Designing a minibinder against MoaE

Target, the molybdenum cofactor biosynthesis protein MoaE from Thermoprotei (possibly one domain of it): MKLIIAKIAESDEELDLNSLIEKLKGSDDRYEIGGIAVFLGTVKGLVEDGGKVLELDYESVKEAAEESLNKIAEEEKEKWGLRAVAILHRVGKLKPGQPTFLVVVAGRGRKEVFPALEEIVERVKKEVPIFKLEKREDGDYWIVGERRRVKREKK

Starting 65-residue binder: MRLKVPVKFPKFSKKWRKEFEKIIRRYLKVIFGDDFNDDSKVEFKWDDDDDDDSTELEIEVEDLD

The predicted pose of the binder on its target:
Amino acid sequence: MKLIIAKIAESDEELDLNSLIEKLKGSDDRYEIGGIAVFLGTVKGLVEDGGKVLELDYESVKEAAEESLNKIAEEEKEKWGLRAVAILHRVGKLKPGQPTFLVVVAGRGRKEVFPALEEIVERVKKEVPIFKLEKREDGDYWIVGERRRVKREKK
Amino acid sequence: MRLKVPVKFPKFSKKWRKEFEKIIRRYLKVIFGDDFNDDSKVEFKWDDDDDDDSTELEIEVEDLD
Repeated sequence: MKLIIAKIAESDEELDLNSLIEKLKGSDDRYEIGGIAVFLGTVKGLVEDGGKVLELDYESVKEAAEESLNKIAEEEKEKWGLRAVAILHRVGKLKPGQPTFLVVVAGRGRKEVFPALEEIVERVKKEVPIFKLEKREDGDYWIVGERRRVKREKK
Repeated sequence: MRLKVPVKFPKFSKKWRKEFEKIIRRYLKVIFGDDFNDDSKVEFKWDDDDDDDSTELEIEVEDLD
């Protein structure tokens, strides 16, 4: 079985990087992993326009999101010939500084691992149906995908 | 009120659309407060994109008298 971990994380403890790396390495019976790369997303305290973020609230349908995460992980693992892939995304209410999602990619070397990591991160942001409500000092914003925002509009 | 929200969803998420609509209704209540209530009409328009195996969502929220 190829090692893939693709899940919705409901607590910070589920984003334990060291434990996750050891789990991916433990699947490498012949020591064929020559590189591991990690992306850890965190809640920023300020948006580009200077607004102050108080909280992010991530919601999704867990089963749908996990199916999407798993599809990305399987496709990217096959495409790049990776040894292991883990993709975990938080849901719930998060404060600035807390982790939002974690991607770990293990493969033979950097020529596979770095481009795979970059592509996985982009695909998670574009293809996984996770909704994001951003609470700022000046009001609440529904953030969808690539920094699109939903706010009250005049009729 | 009209709210146009282009959101991409994988097509296999089709069986979960009702659950996503529930989340969206909660977010609308947060964003619009008293202007959004149980009598507000919300229309969900799911628009499939065969080229990239995804679905876009547009919603319309009509105020009630």

The site combines nonpolar side chains (V61, A64, P129, F131, L133, W142, V150) with charged ones (E59, E63, E67, D140, R152). The binder meets it mainly through its first helix and first strand. All structures and shifts in binding here come from computation, with no measurement to confirm them. Each round mutates the baseline, the best design so far, at several positions together, so explanations involving individual mutations are inferences.

Round 1, Y27→F + I31→V, ranks better and becomes the baseline. On the helix, F27 gives up tyrosine's hydrogen bonds to the target backbone at D57 and F131, but its ring still lies against target F131, L133 and W142. V31 trades target L133 for W142 and loses a backbone hydrogen bond to R152. Nonpolar fit may matter more here than those bonds.

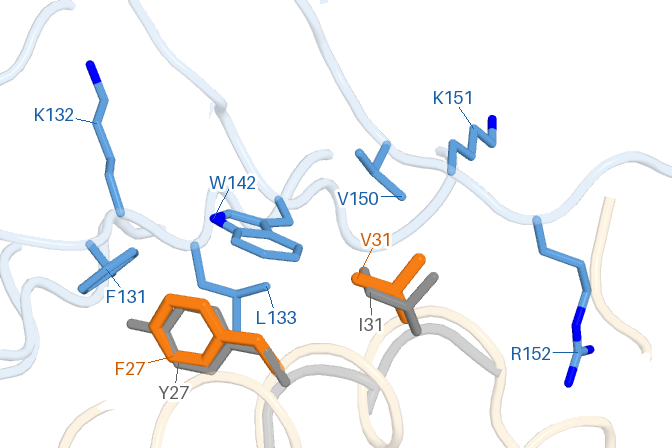
Y27→F + I31→V, with old side chains gray, new ones orange, and target residues including F131, L133 and W142 blue. These views use one predicted model apiece and draw its polar contacts as dashes; only those that persist from model to model count as bonds in the text.

Round 2, L3→I + F27→N + I59→E, ranks far worse and is dropped. The binder cannot be placed reliably, leaving no new contacts to interpret. All three original side chains touch target W142, so putting an amide and an acid in that group plausibly spoils a hydrophobic patch.

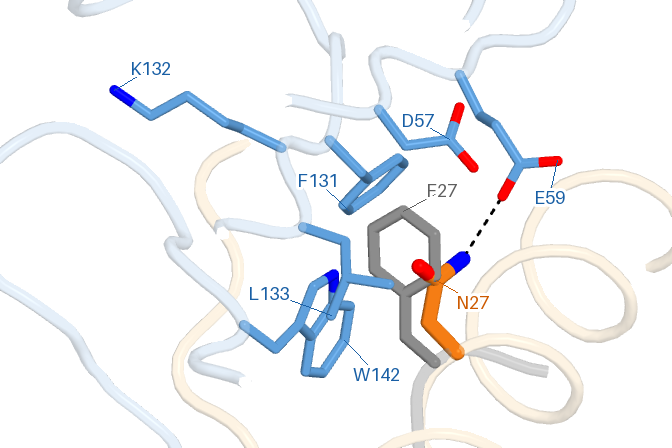
F27→N near target F131, L133 and W142.

In round 3, L3→N + I24→L + F32→L is predicted to destabilize the complex, so the baseline stays. On the strand, N3 loses leucine's contacts with target W142, V144 and V150. On the helix, L24 keeps isoleucine's partners, but L32 only grazes target R152, where phenylalanine covers V150 through R152. Lost packing at binder positions 3 and 32 is the likely cost.

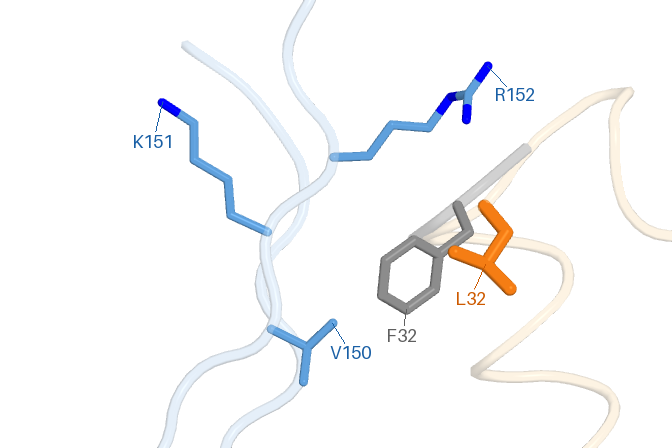
F32→L beside target V150, K151 and R152.

Round 4, P6→V + F12→H + E19→Q, outperforms the baseline in silico and is kept. The mutated residues explain little: V6 brushes target V144, H12 has no stable partner, and Q19 stays on target V61. However, binder V5 and V7 gain target W142 as L3 leaves it. Removing proline may let the strand settle differently, and removing glutamate's charge may suit the acidic surroundings.

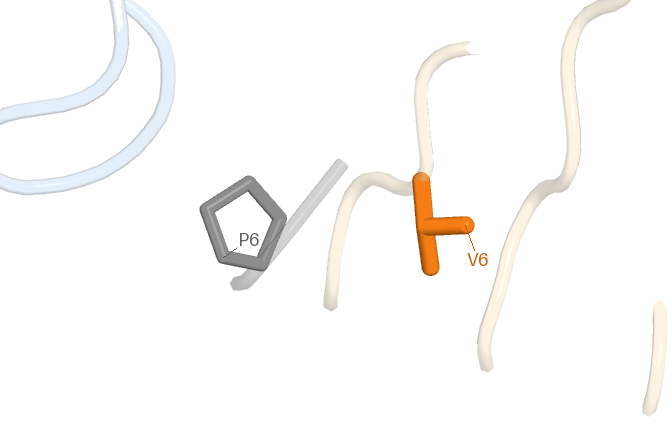
P6→V, with the old binder overlaid on the new pose and no target residue near enough to draw.

For round 5, F20→D + F32→M + G33→K, the predicted effect is negative, and nothing is kept. Binder F20, on the helix, spans target V61, A64, P129 and F131, whereas aspartate reaches only F131 and brings charge to a nonpolar surface. M32 merely skims phenylalanine's partners. A new salt bridge from loop residue K33 to target D140 apparently cannot compensate.

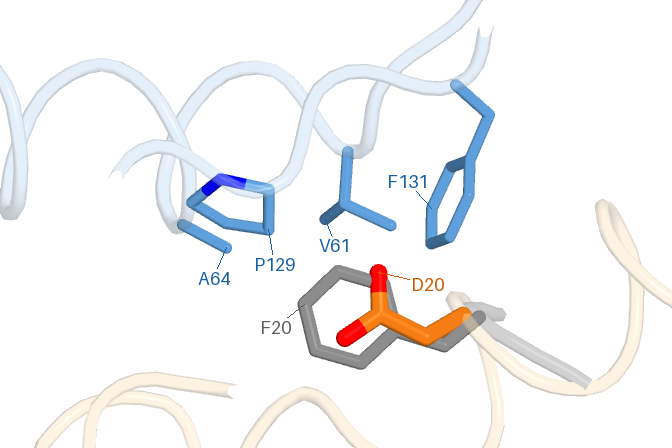
F20→D among target V61, A64, P129 and F131.

Round 6, W16→Y + D53→K + D65→N, is expected to enhance affinity and carries forward. Y16 covers target V61, E63 and A64 as tryptophan does, so the smaller ring seems sufficient. In the loops, K53 loses aspartate's salt bridge to target K71, and position 65 remains unengaged. The benefit may be indirect: binder K4 gains a hydrogen bond to target R148, H12 bonds to the backbone of target A64, and V7 reaches target F131.

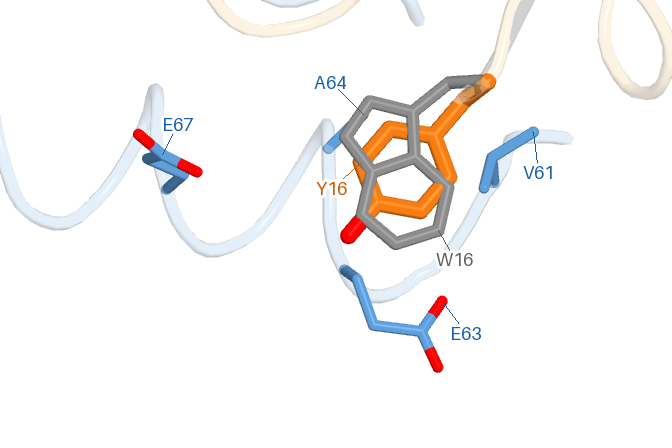
W16→Y beside target V61, E63, A64 and E67.

Round 7, L28→N + D35→N, underperforms badly in silico and is discarded. N28 still touches target W142 from the helix, but an amide is probably a poorer partner for that ring than leucine. Neutralizing loop residue D35 removes its salt bridges to target R152 and K155, and the binder's first strand also loses contacts.

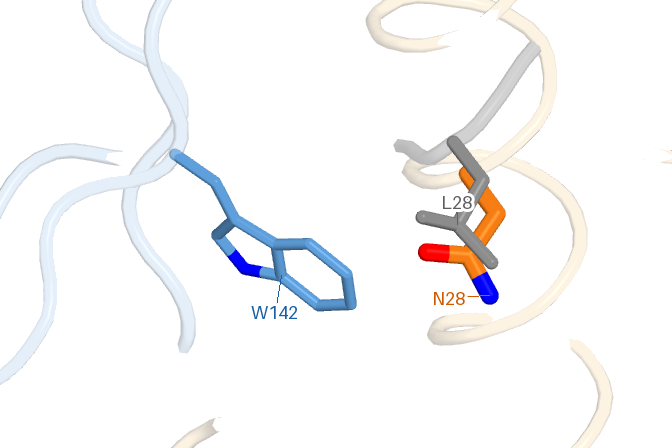
L28→N next to target W142.

In round 8, L3→R + L28→R + V30→T ranks far worse, leaving the baseline unchanged. The leucines rest against target V150 and W142 respectively, while the arginines hardly engage them. T30 retains target L133 and D140 and adds a backbone hydrogen bond to R152, so the charged replacements are the likelier problem.

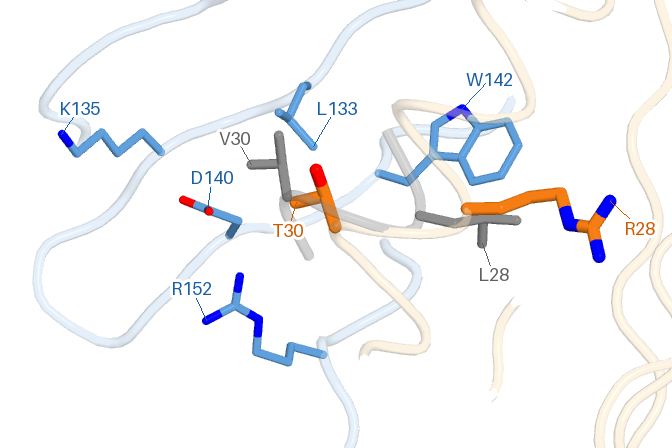
V30→T + L28→R near target L133, D140, W142 and R152.

Round 9, F9→L + D39→K, is predicted to stabilize the complex and becomes the baseline. Strand residue L9 keeps target P129 and F131, suggesting that a ring is unnecessary there. Loop position 39 has no lasting target contact before or after. Binder K15 gains a salt bridge to target E67, but the contacts do not clearly explain the improvement.

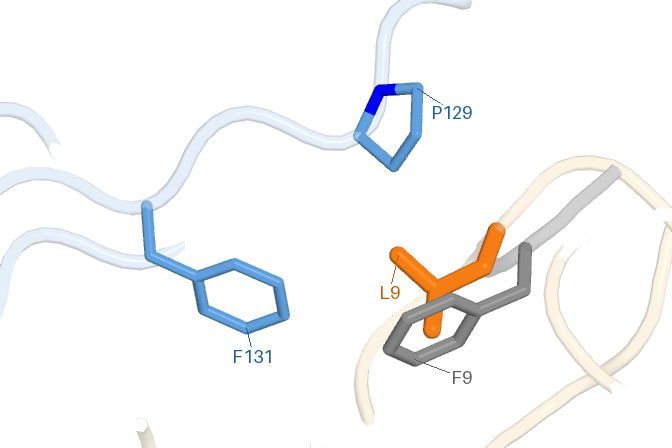
F9→L beside target P129 and F131.

Round 10, K14→A + F20→M, is expected to reduce affinity sharply and is dropped. Helix position 14 has no stable target partner either way. M20 holds target P129 and F131 but loses V61 and A64, while binder L3 and V5 also lose packing. A flexible chain seems unable to replace the broad ring.

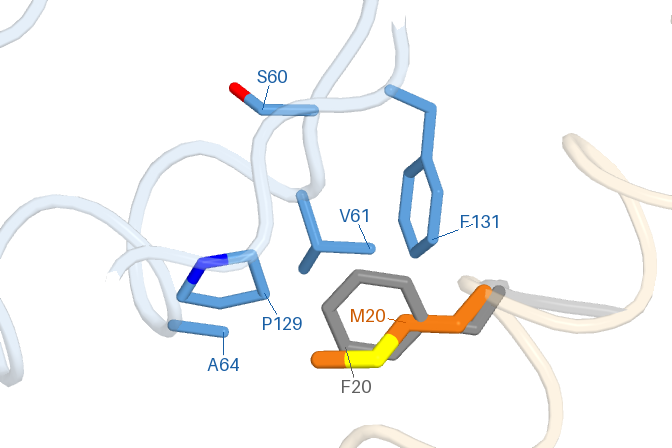
F20→M among target V61, A64, P129 and F131.

For round 11, K15→T + F20→L, the predicted effect is strongly negative, so the baseline holds. T15 loses the salt bridge to target E67, and L20 keeps target V61 and F131 but misses A64 and P129. Hydrophobicity without phenylalanine's reach may be insufficient, though the lost bridge could contribute.

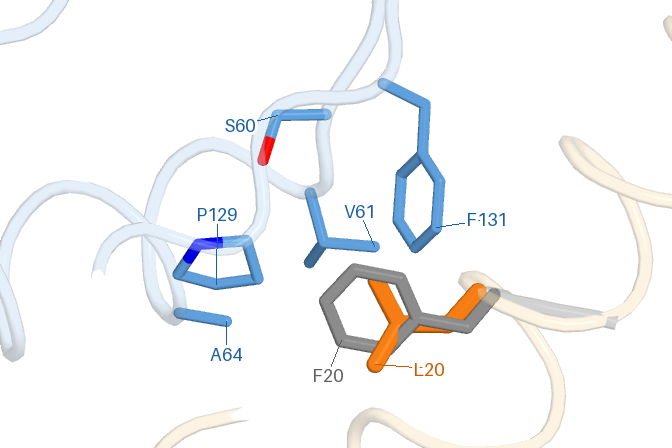
F20→L near target V61, A64, P129 and F131.

Round 12, S13→D + Y16→D + F32→L, ranks far worse and is set aside. D13 loses serine's light touch on target P129. D16 retains packing only with target V61 and puts negative charge near E63, probably causing repulsion. L32 again gives up most of the ring's contact with target V150 through R152.

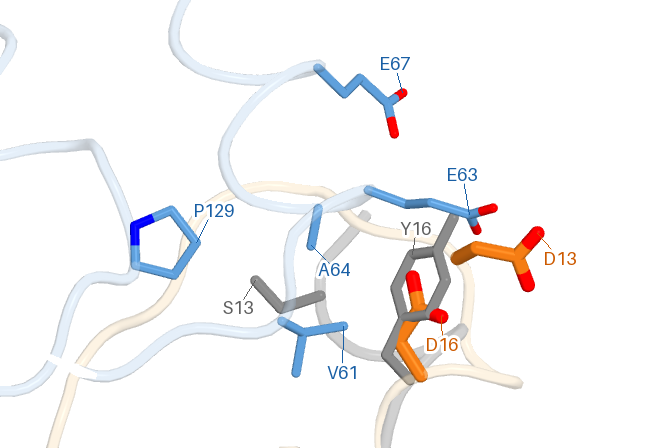
Y16→D + S13→D near target V61, E63, E67 and P129.

In round 13, I23→E + D35→E is predicted to destabilize the complex severely and is rejected. No dependable bound arrangement emerges. Helix residue I23 normally sits against target E59, S60 and F131, where glutamate would face both an acid and a nonpolar ring. E35 keeps its charge, although its extra length could disturb the bridge to target R152.

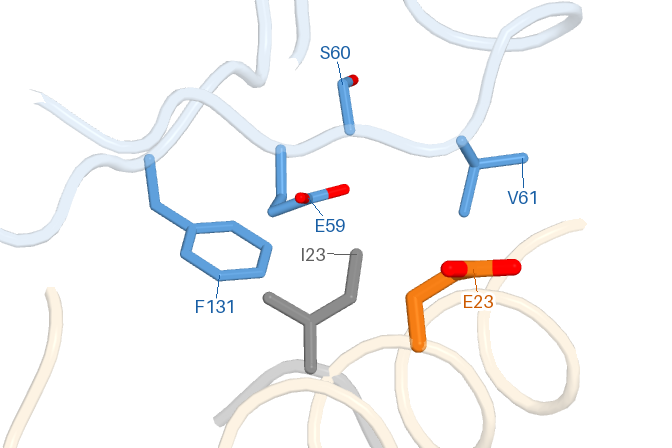
I23→E beside target E59, S60, V61 and F131.

Round 14, F20→A + F27→Y + F32→H, underperforms heavily in silico and is not kept. Y27 restores the original hydrogen bonds to the target backbone, but A20 scarcely reaches target V61 and F131, and H32 retains only target V150. The lost packing probably outweighs anything those bonds offer.

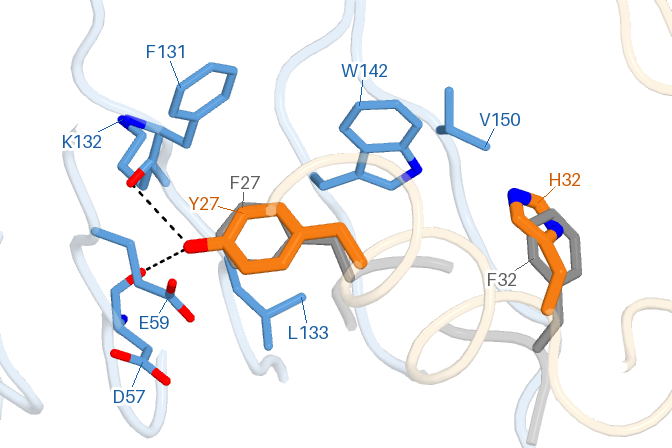
F27→Y + F32→H with target D57, F131, W142 and V150.

Round 15, Y16→Q + F20→L + F32→Y, is expected to reduce affinity greatly, and the baseline stands. Y32 preserves the ring's contacts and adds a backbone hydrogen bond to target R152. Suspicion therefore falls on Q16, which loses target E63, and L20, which again misses target A64 and P129.

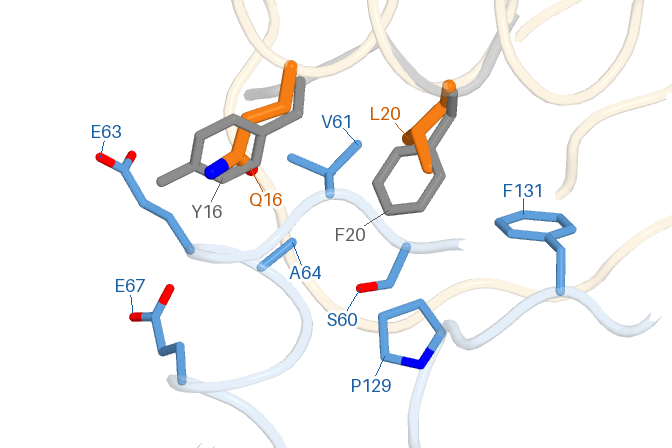
F20→L + Y16→Q among target V61, E63, A64, P129 and F131.

Round 16, H12→K + Q19→M, ranks worse and is dropped. In the baseline, H12 nestles against target A64, E67 and S68, hydrogen bonding to S68 and the A64 backbone. Lysine only brushes E67, and binder K15 loses its bridge to that residue. M19 stays on target V61, so losing histidine's fit is the likelier cause.

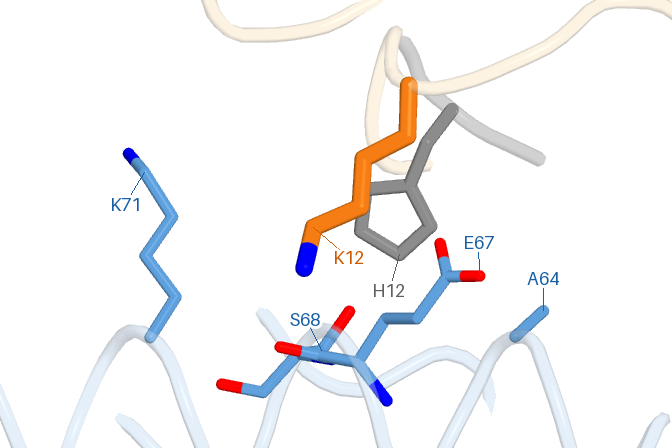
H12→K beside target A64, E67, S68 and K71.

The best design comes from round 9 and ranks far better than the start, with a confidently predicted interface. It carries P6→V + F9→L + F12→H + W16→Y + E19→Q + Y27→F + I31→V + D39→K + D53→K + D65→N.

Final sequence: MRLKVVVKLPKHSKKYRKQFEKIIRRFLKVVFGDDFNDKSKVEFKWDDDDDDKSTELEIEVEDLN

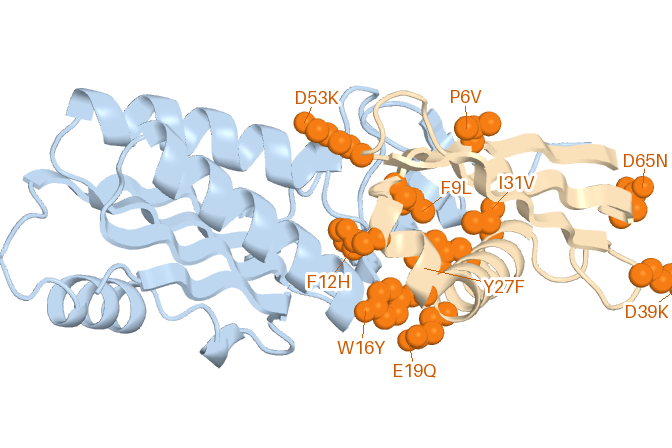
The final complex, with the target pale blue, the binder pale orange, and side chains that differ from the start as orange spheres.

The predictions favor a binder helix with a broad nonpolar face: F20 spanning target V61, A64, P129 and F131, F27 against target L133 and W142, and a large aromatic at position 32 along target V150 through R152. Aliphatic side chains at binder positions 23, 24, 28, 30 and 31 complete that face, supported by strand positions 3, 5, 7 and 9. Around it, the favored binder residues are Y16 for packing, H12 for hydrogen bonding, and K15, R26 and D35 for pairing with target E67, E59 and R152, respectively.

The predictions argue against replacing binder F20, since every substitute tried loses target A64 and belongs to a poorer design, though always alongside other mutations. They also disfavor polar or charged replacements for the nonpolar residues at binder positions 3, 23, 27 and 28, and acids facing target E59 or E63.